# Mutational analysis of a nanobody against a DUF5606 domain-containing protein

Target, a DUF5606 domain-containing protein: MSLEKILSISGKPGLYVLKVQTRTGFVAESLLDGKKITVSLKSNVSLLSEISIYTYESEKPLAEIMQNIAKRENNGQTISHKEDNATLLSYFREVLPEYDEERVYASDVKKIVSWYNTLQEKGLLVADAPAVAEEDTTPTTEEVVAEKAKAPAKKAKAKKE

Starting nanobody, numbered sequentially along the chain: QVQLQESGGGLVQAGGSLRLSCAASGRTISRIVIGWFRQAPGKEREFVAAIKGTLGLTYDADSVKGRFAISRDNAKNTVYLQMNSLKPEDTAVYYCAANLGFLHVGEEKGYDYWGQGTQVTVSS

This is the structural model for those sequences.
Amino acid sequence: MSLEKILSISGKPGLYVLKVQTRTGFVAESLLDGKKITVSLKSNVSLLSEISIYTYESEKPLAEIMQNIAKRENNGQTISHKEDNATLLSYFREVLPEYDEERVYASDVKKIVSWYNTLQEKGLLVADAPAVAEEDTTPTTEEVVAEKAKAPAKKAKAKKE
Amino acid sequence: QVQLQESGGGLVQAGGSLRLSCAASGRTISRIVIGWFRQAPGKEREFVAAIKGTLGLTYDADSVKGRFAISRDNAKNTVYLQMNSLKPEDTAVYYCAANLGFLHVGEEKGYDYWGQGTQVTVSS
């Protein structure tokens, strides 16, 4: 799944893309406005690729949940994070019937649907995207994203370091 | 499925230092969140610090900022809490805990697995 470089930063709206990791922190680029910020390793930051949602028997990676939502919505937008709590929880029960209702809150569902809609709008969620294969294209992202919408006739190539 | 064992607690004079260890098994610590909490007598358990994920990101409570440092040794699957400039108000049972979901990292409710605790006592 294509979430491996997507960050949520506490206290900041929206999602970010990890651009460069350094010994003392990293540079992230906002998906909302494209601006870059420097983030220290001591910031309260989460990689979406590492987030899991608790189920009664275990946990399910957020990436799989995002794929399930994409399938339900035909790769379109889903419900708004602004819906009331009962609506959000009822919706999430359809997405992940086994979710642990004692450990997953409406606020978590708000984040999940908001993140999904942001990523869908940016073309970063492709239900049938290939496994993440780093094209070694740090300075230029990646054609991986050339979602099928783009015939892979692209440029090449990514350079490797 | 995660087991946690704290060690390193004890009695120390104010201004001193102590290092707590949390040995984990069942899961690789670089793929989860390991946090430290503490509970003083008569008080609610409170968040102290956490280290998380493959990037090793850390998050410290304001009450210990600049005095405590969380770190880990992935080869030993062990997390450490270095406590410096200790004060009598740091006296508490310190708990290591694991959070597999990466949500609610600074809150007790995010953690499903807990150690038995180790006592830290700071004398004046």

All structures and binding outcomes described here were computed, and none rests on an experimental measurement.

## CDR2 and the target surface from L41 to L47

The first mutation, L55H, replaced a CDR2 leucine that rested against target L47. Binding under L55H was predicted to be severely impaired relative to the starting design, which remained the parent. The mutant could not be placed reliably on the target, so its contacts were unknown. A polar imidazole ring was probably a poor substitute for leucine on this hydrophobic surface.

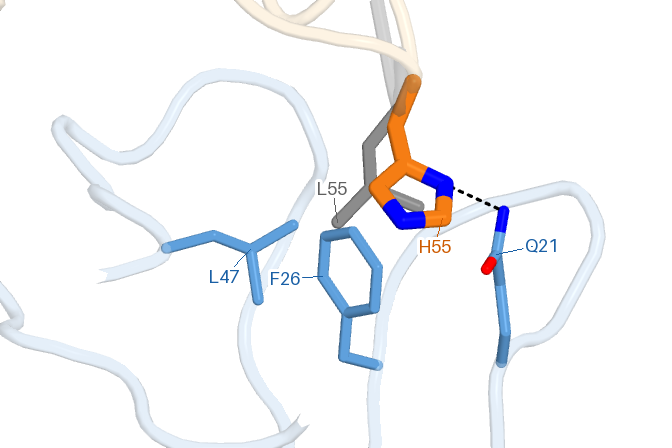
Binder mutation L55H, with the old side chain in gray, the new one in orange, and target Q21, F26 and L47 in blue. Throughout, dashed lines are the polar contacts of just the one model drawn; the discussion ignores those that don't recur across predictions.

L57N changed a nearby leucine that lay against target L41 and V45. After this mutation, the binder was predicted to hold the target more tightly than the parent did. N57 still touched L41 and added hydrogen bonds to the backbone of target S43 and V45. Binder K52 also gained a hydrogen bond to target S46, and binder L55 reached target F26. The amide probably helped by pairing with backbone groups that leucine could not satisfy. This mutant became the parent.

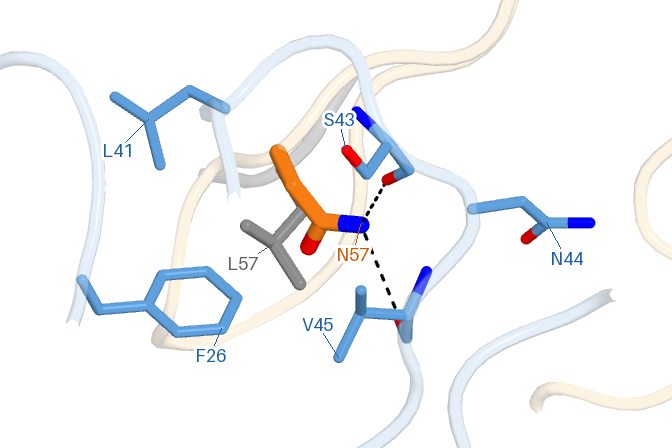
Binder mutation L57N beside target F26, L41, S43, N44 and V45.

## The loops around target E50 to Y54

T28S, G101A and F102H were introduced together. Binder T28, in CDR1, had no stable target contact. In CDR3, the G101 backbone formed hydrogen bonds with target Y54 and the backbone of target S52, while F102 lay against target E50 and I51. Per the model, the combination probably boosted affinity, and it was carried forward.

S28 made no lasting contact either, and H102 kept the partners of the phenylalanine. A101 retained the bond to S52, lost the one to Y54, and packed against both residues. Binder L103 gained contact with target I53 and Y54, including a backbone hydrogen bond to Y54. The added methyl group may have tightened the local fit, although this mutant alone could not apportion the gain.

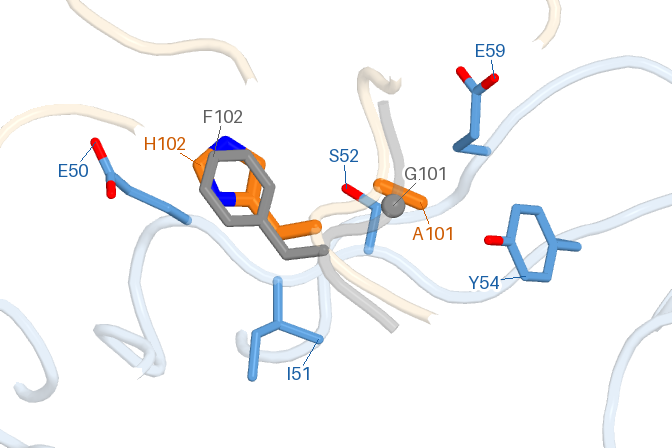
Binder mutations G101A and F102H with target E50, I51, S52, Y54 and E59.

The next mutant paired I29V, at a CDR1 position without steady contact, with T54I in CDR2, where threonine hydrogen-bonded to target E50 through both backbone and side chain. Set against the parent, it was predicted to be an equivalent binder and was not kept. V29 stayed out of the interface, while I54 preserved the backbone bond and replaced the side-chain bond with packing against E50. The threonine hydroxyl therefore appeared dispensable.

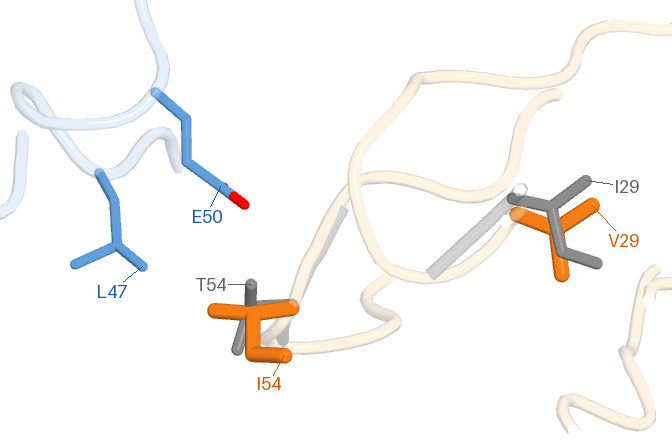
Binder mutations T54I and I29V, shown with target L47 and E50.

T54I was then combined with G106Y, again removing the hydroxyl that bonded to target E50 and also replacing a CDR3 glycine with no stable contact. For this variant, modelled binding improved, and it became the parent. I54 behaved as before, and Y106 did not steadily touch the target. Elsewhere, binder D60 gained a salt bridge to target K42, binder Y59 took over from K52 in hydrogen-bonding to target N44, and K52 settled against target S46. Binder H102 and L103 lost contact with target I51 and I53, respectively. Replacing a flexible glycine may have stiffened CDR3, but neither mutation was tested alone, and the direct contacts did not explain the gain.

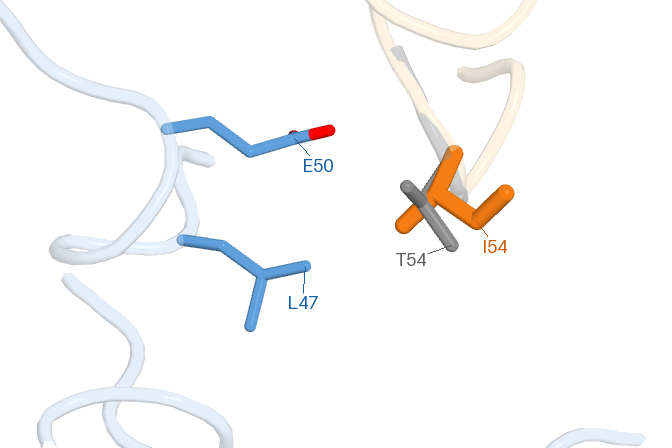
Binder mutation T54I next to target L47 and E50.

I54K, L100V and H102Y altered binder I54 and H102, which both touched target E50, and L100, which touched target E59. Binding under these mutations was predicted to be impaired, and the parent was retained. K54 kept the backbone bond to E50 but lost the packing and formed no salt bridge, despite its complementary charge. The shorter V100 only grazed target S52 and E59. Y102 hydrogen-bonded to E50 and contacted both it and target I51, while binder H104 lost a bond to the backbone of target R103. Reduced packing at binder positions 54 and 100 may have outweighed the tyrosine's new contacts.

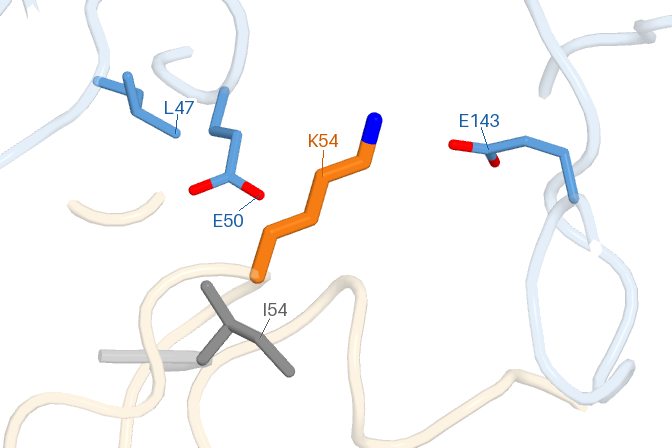
Binder mutation I54K with target L47, E50 and E143.

## Polar contacts at target R103, N44 and E50

D112S removed a CDR3 aspartate that formed a salt bridge with target R103 but also sat near the like charge of target E59. After D112S, the binder was expected to hold on about as tightly as the parent, which stayed in place. S112 hydrogen-bonded to R103, and binder H102 regained contact with target I51. Relief of the repulsion plausibly offset the loss of the salt bridge.

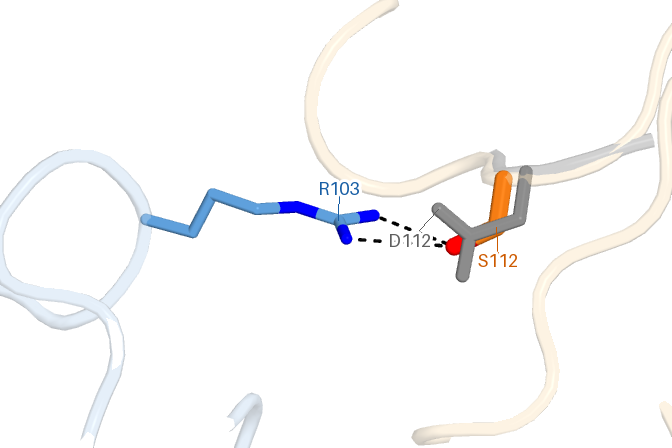
Binder mutation D112S beside target R103.

Another mutant combined D112S with Y59L, replacing a CDR2 tyrosine that both packed against and hydrogen-bonded to target N44. Per the model, the pair probably did not alter affinity, and it was not adopted. S112 again bonded to target R103, and L59 kept only the packing against N44. Binder K52 recovered its hydrogen bond to N44 while ceasing to pack against target S46. Binder R31 formed a salt bridge with target E50, and binder H102 touched target I51. These rearrangements may have compensated for the lost interactions.

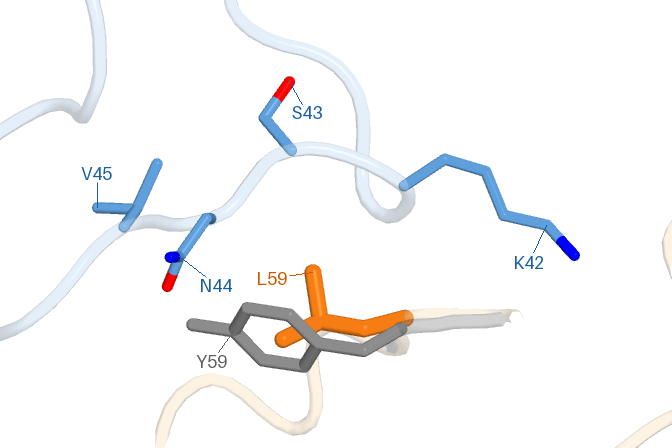
Binder mutation Y59L with target K42, S43, N44 and V45.

H102D changed the CDR3 histidine that leaned on target E50. Compared with the parent, this variant was a weaker binder in the prediction and was set aside. D102 hydrogen-bonded to target S46 and contacted target I51. Binder R31 paired with E50 and binder L103 reached target I53, but the salt bridge from binder D60 to target K42 disappeared. A carboxylate near E50 was probably unfavorable at a site that had accommodated the rings of phenylalanine and histidine.

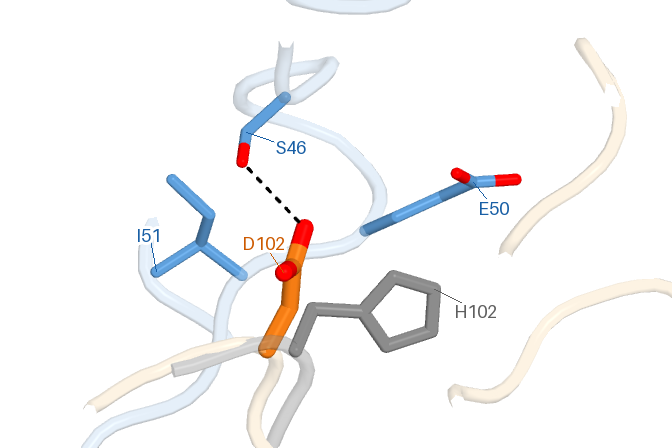
Binder mutation H102D among target S46, E50 and I51.

Y59L was next tested alone, removing the ring and hydroxyl that engaged target N44. Predicted binding persisted essentially unchanged, so the parent was kept. L59 lay against N44, and binder R31, K52 and H102 shifted their contacts as in the mutant with D112S. Packing seemed sufficient at this position, perhaps because K52 could supply the hydrogen bond to N44.

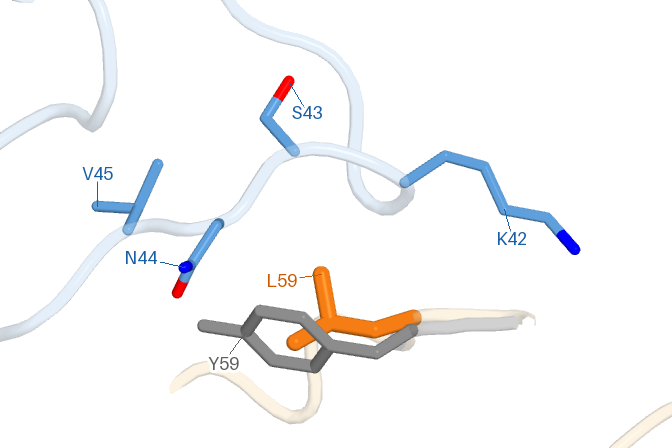
The single binder mutation Y59L beside target residues K42 to V45.

## CDR2 and CDR3 along target L47 to Y54

I54Q and N57T changed the binder isoleucine that touched target E50 and the asparagine that contacted target L41 and bonded to the S43 and V45 backbone. Binding under this pair was predicted to be preserved, and neither mutation was carried forward. Q54 kept the E50 contacts and extended to target L47, whereas T57 retained only the contact with L41. Extra packing by the glutamine may have balanced the lost hydrogen bonds. Alternatively, a small polar residue at binder position 57 may have mattered more than those particular bonds.

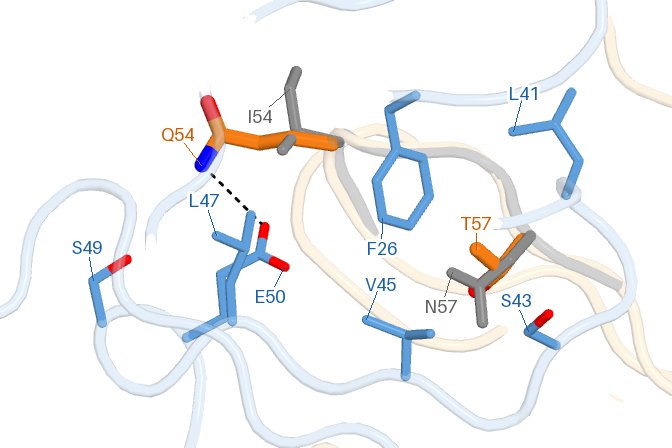
Binder mutations N57T and I54Q with target residues including L41, S43, V45, L47 and E50.

L55S, L100V and L103I replaced three binder leucines. L55 lay against target F26 and L47, L100 against target E59, and L103 against target I51 and Y54, with a backbone hydrogen bond to the latter. After these mutations, the binder was predicted to hold the target far more loosely than the parent, and the mutant was dropped. No reliable binding geometry emerged. Loss of the hydrophobic side chain at position 55 was a plausible cause, given the similar result with L55H, but the two β-branched substitutions in CDR3 could also have contributed.

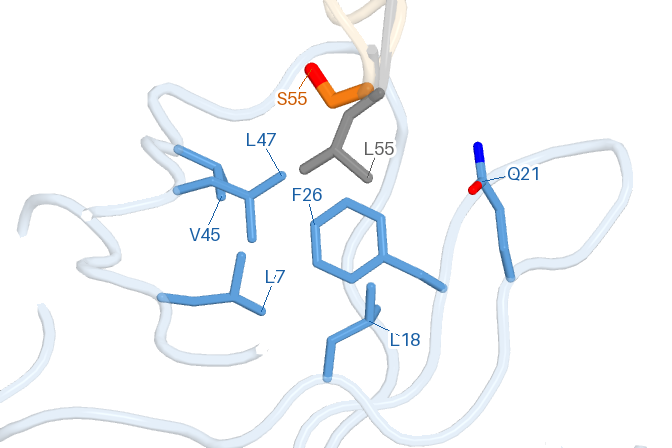
Binder mutation L55S, overlaid on the parent's pose, with target L7, L18, Q21, F26, V45 and L47.

I54P and A101P altered two residues that used their backbones at the interface. Binder I54 bonded to and packed against target E50, while A101 bonded to target S52 and touched both S52 and Y54. Per the model, the pair probably lowered affinity sharply, and it was not retained.

P54 still touched E50 but lost the hydrogen bond, consistent with proline lacking an amide hydrogen. P101 kept the S52 bond, but its packing moved to E50. Binder H102 shifted from E50 to target Y54, binder L103 lost its bond to Y54, and binder K52 no longer packed against target S46. New contacts from binder N99 and L103 to target E59 and D108, respectively, evidently did not compensate. Either proline, or both, may have distorted the loops.

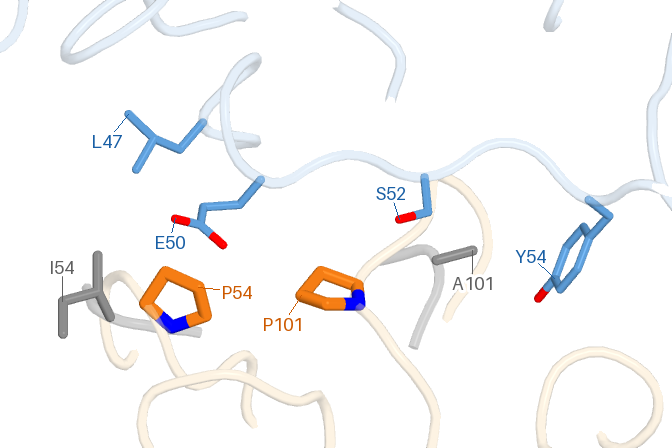
Binder mutations A101P and I54P with target L47, E50, S52 and Y54.

## CDR3 around target Y54 and Y105

S30D was paired with H104I. Binder S30, in CDR1, only brushed target E50, whereas H104 packed against target Y54 and Y105 and hydrogen-bonded to target D108 and the R103 backbone. For this variant, computed binding deteriorated greatly, and the parent stood. D30 remained marginal, and I104 touched Y54 and R103 without the histidine's hydrogen bonds or its Y105 contact. Binder L103 lost its contact with target I51 and its bond to Y54, and binder E107 lost a bond to Y105. Disruption of the network around H104 was the likelier cause, although repulsion between D30 and E50 could not be excluded.

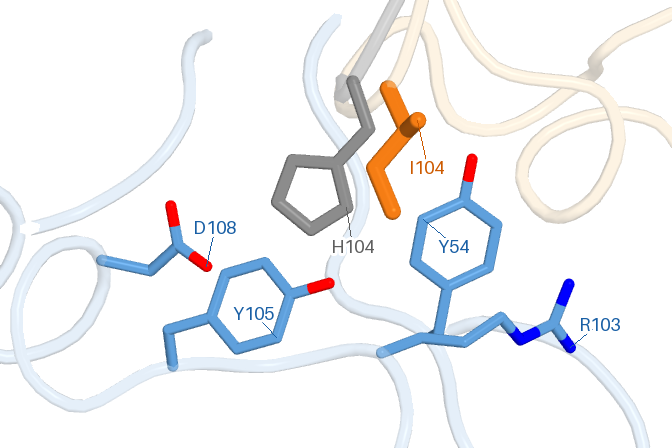
Binder mutation H104I among target Y54, R103, Y105 and D108.

A101G restored the original glycine where alanine had bonded to the target S52 backbone and packed against S52 and Y54. Set against the parent, this variant was predicted to be a weaker binder and was not kept. G101 hydrogen-bonded to both residues but packed against neither. Binder L103 and H104 also stopped packing against target Y54, and H104 lost its bond to target R103, although binder H102 regained target I51. This single reversion isolated a contribution from the alanine, whose methyl group probably both filled space and steadied CDR3.

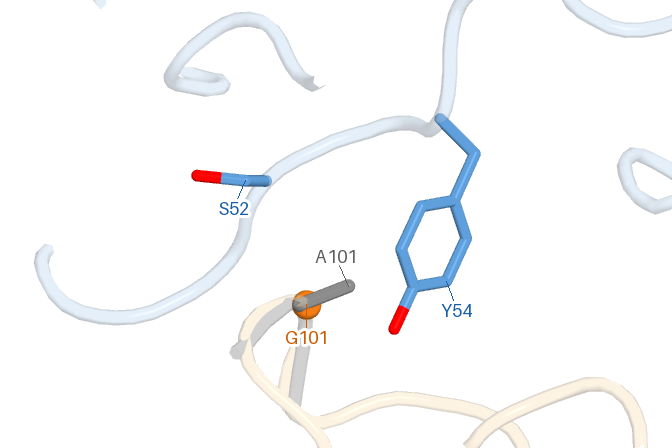
Binder mutation A101G beside target S52 and Y54.

## The whole interface

The best design carried T28S, T54I, L57N, G101A, F102H and G106Y. It was predicted to bind far better than the starting nanobody, and its interface was modelled with confidence.

Best design: QVQLQESGGGLVQAGGSLRLSCAASGRSISRIVIGWFRQAPGKEREFVAAIKGILGNTYDADSVKGRFAISRDNAKNTVYLQMNSLKPEDTAVYYCAANLAHLHVYEEKGYDYWGQGTQVTVSS

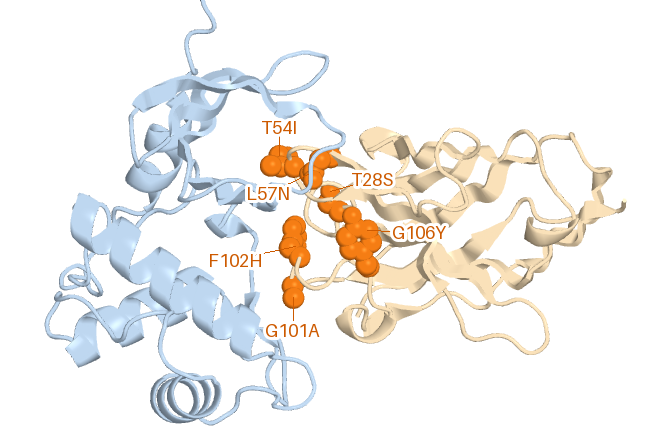
The final complex, with the target in pale blue, the binder in pale orange, and side chains that differ from the start as orange spheres.

In CDR2, the predictions favored a hydrophobic leucine at binder position 55, against target F26 and L47, and a small polar residue at 57, where asparagine bonded to the backbone of target S43 and V45. In CDR3, they favored alanine over glycine at 101, against target S52 and Y54, and histidine over aspartate at 102, beside target E50. They also supported keeping L100, L103 and the hydrogen-bonding ring of H104, although those positions were changed only in combinations. Y106 accompanied a gain without an evident contact.

Other binder positions were permissive: 54 accepted threonine, isoleucine or glutamine, each preserving the backbone bond to target E50, while 59 accepted tyrosine or leucine and 112 aspartate or serine. The predictions disfavored polar replacements for L55, glycine at 101 and a negative charge at 102. They also disfavored the combinations that shortened L100, placed prolines at 54 and 101, or removed the hydrogen bonds of H104.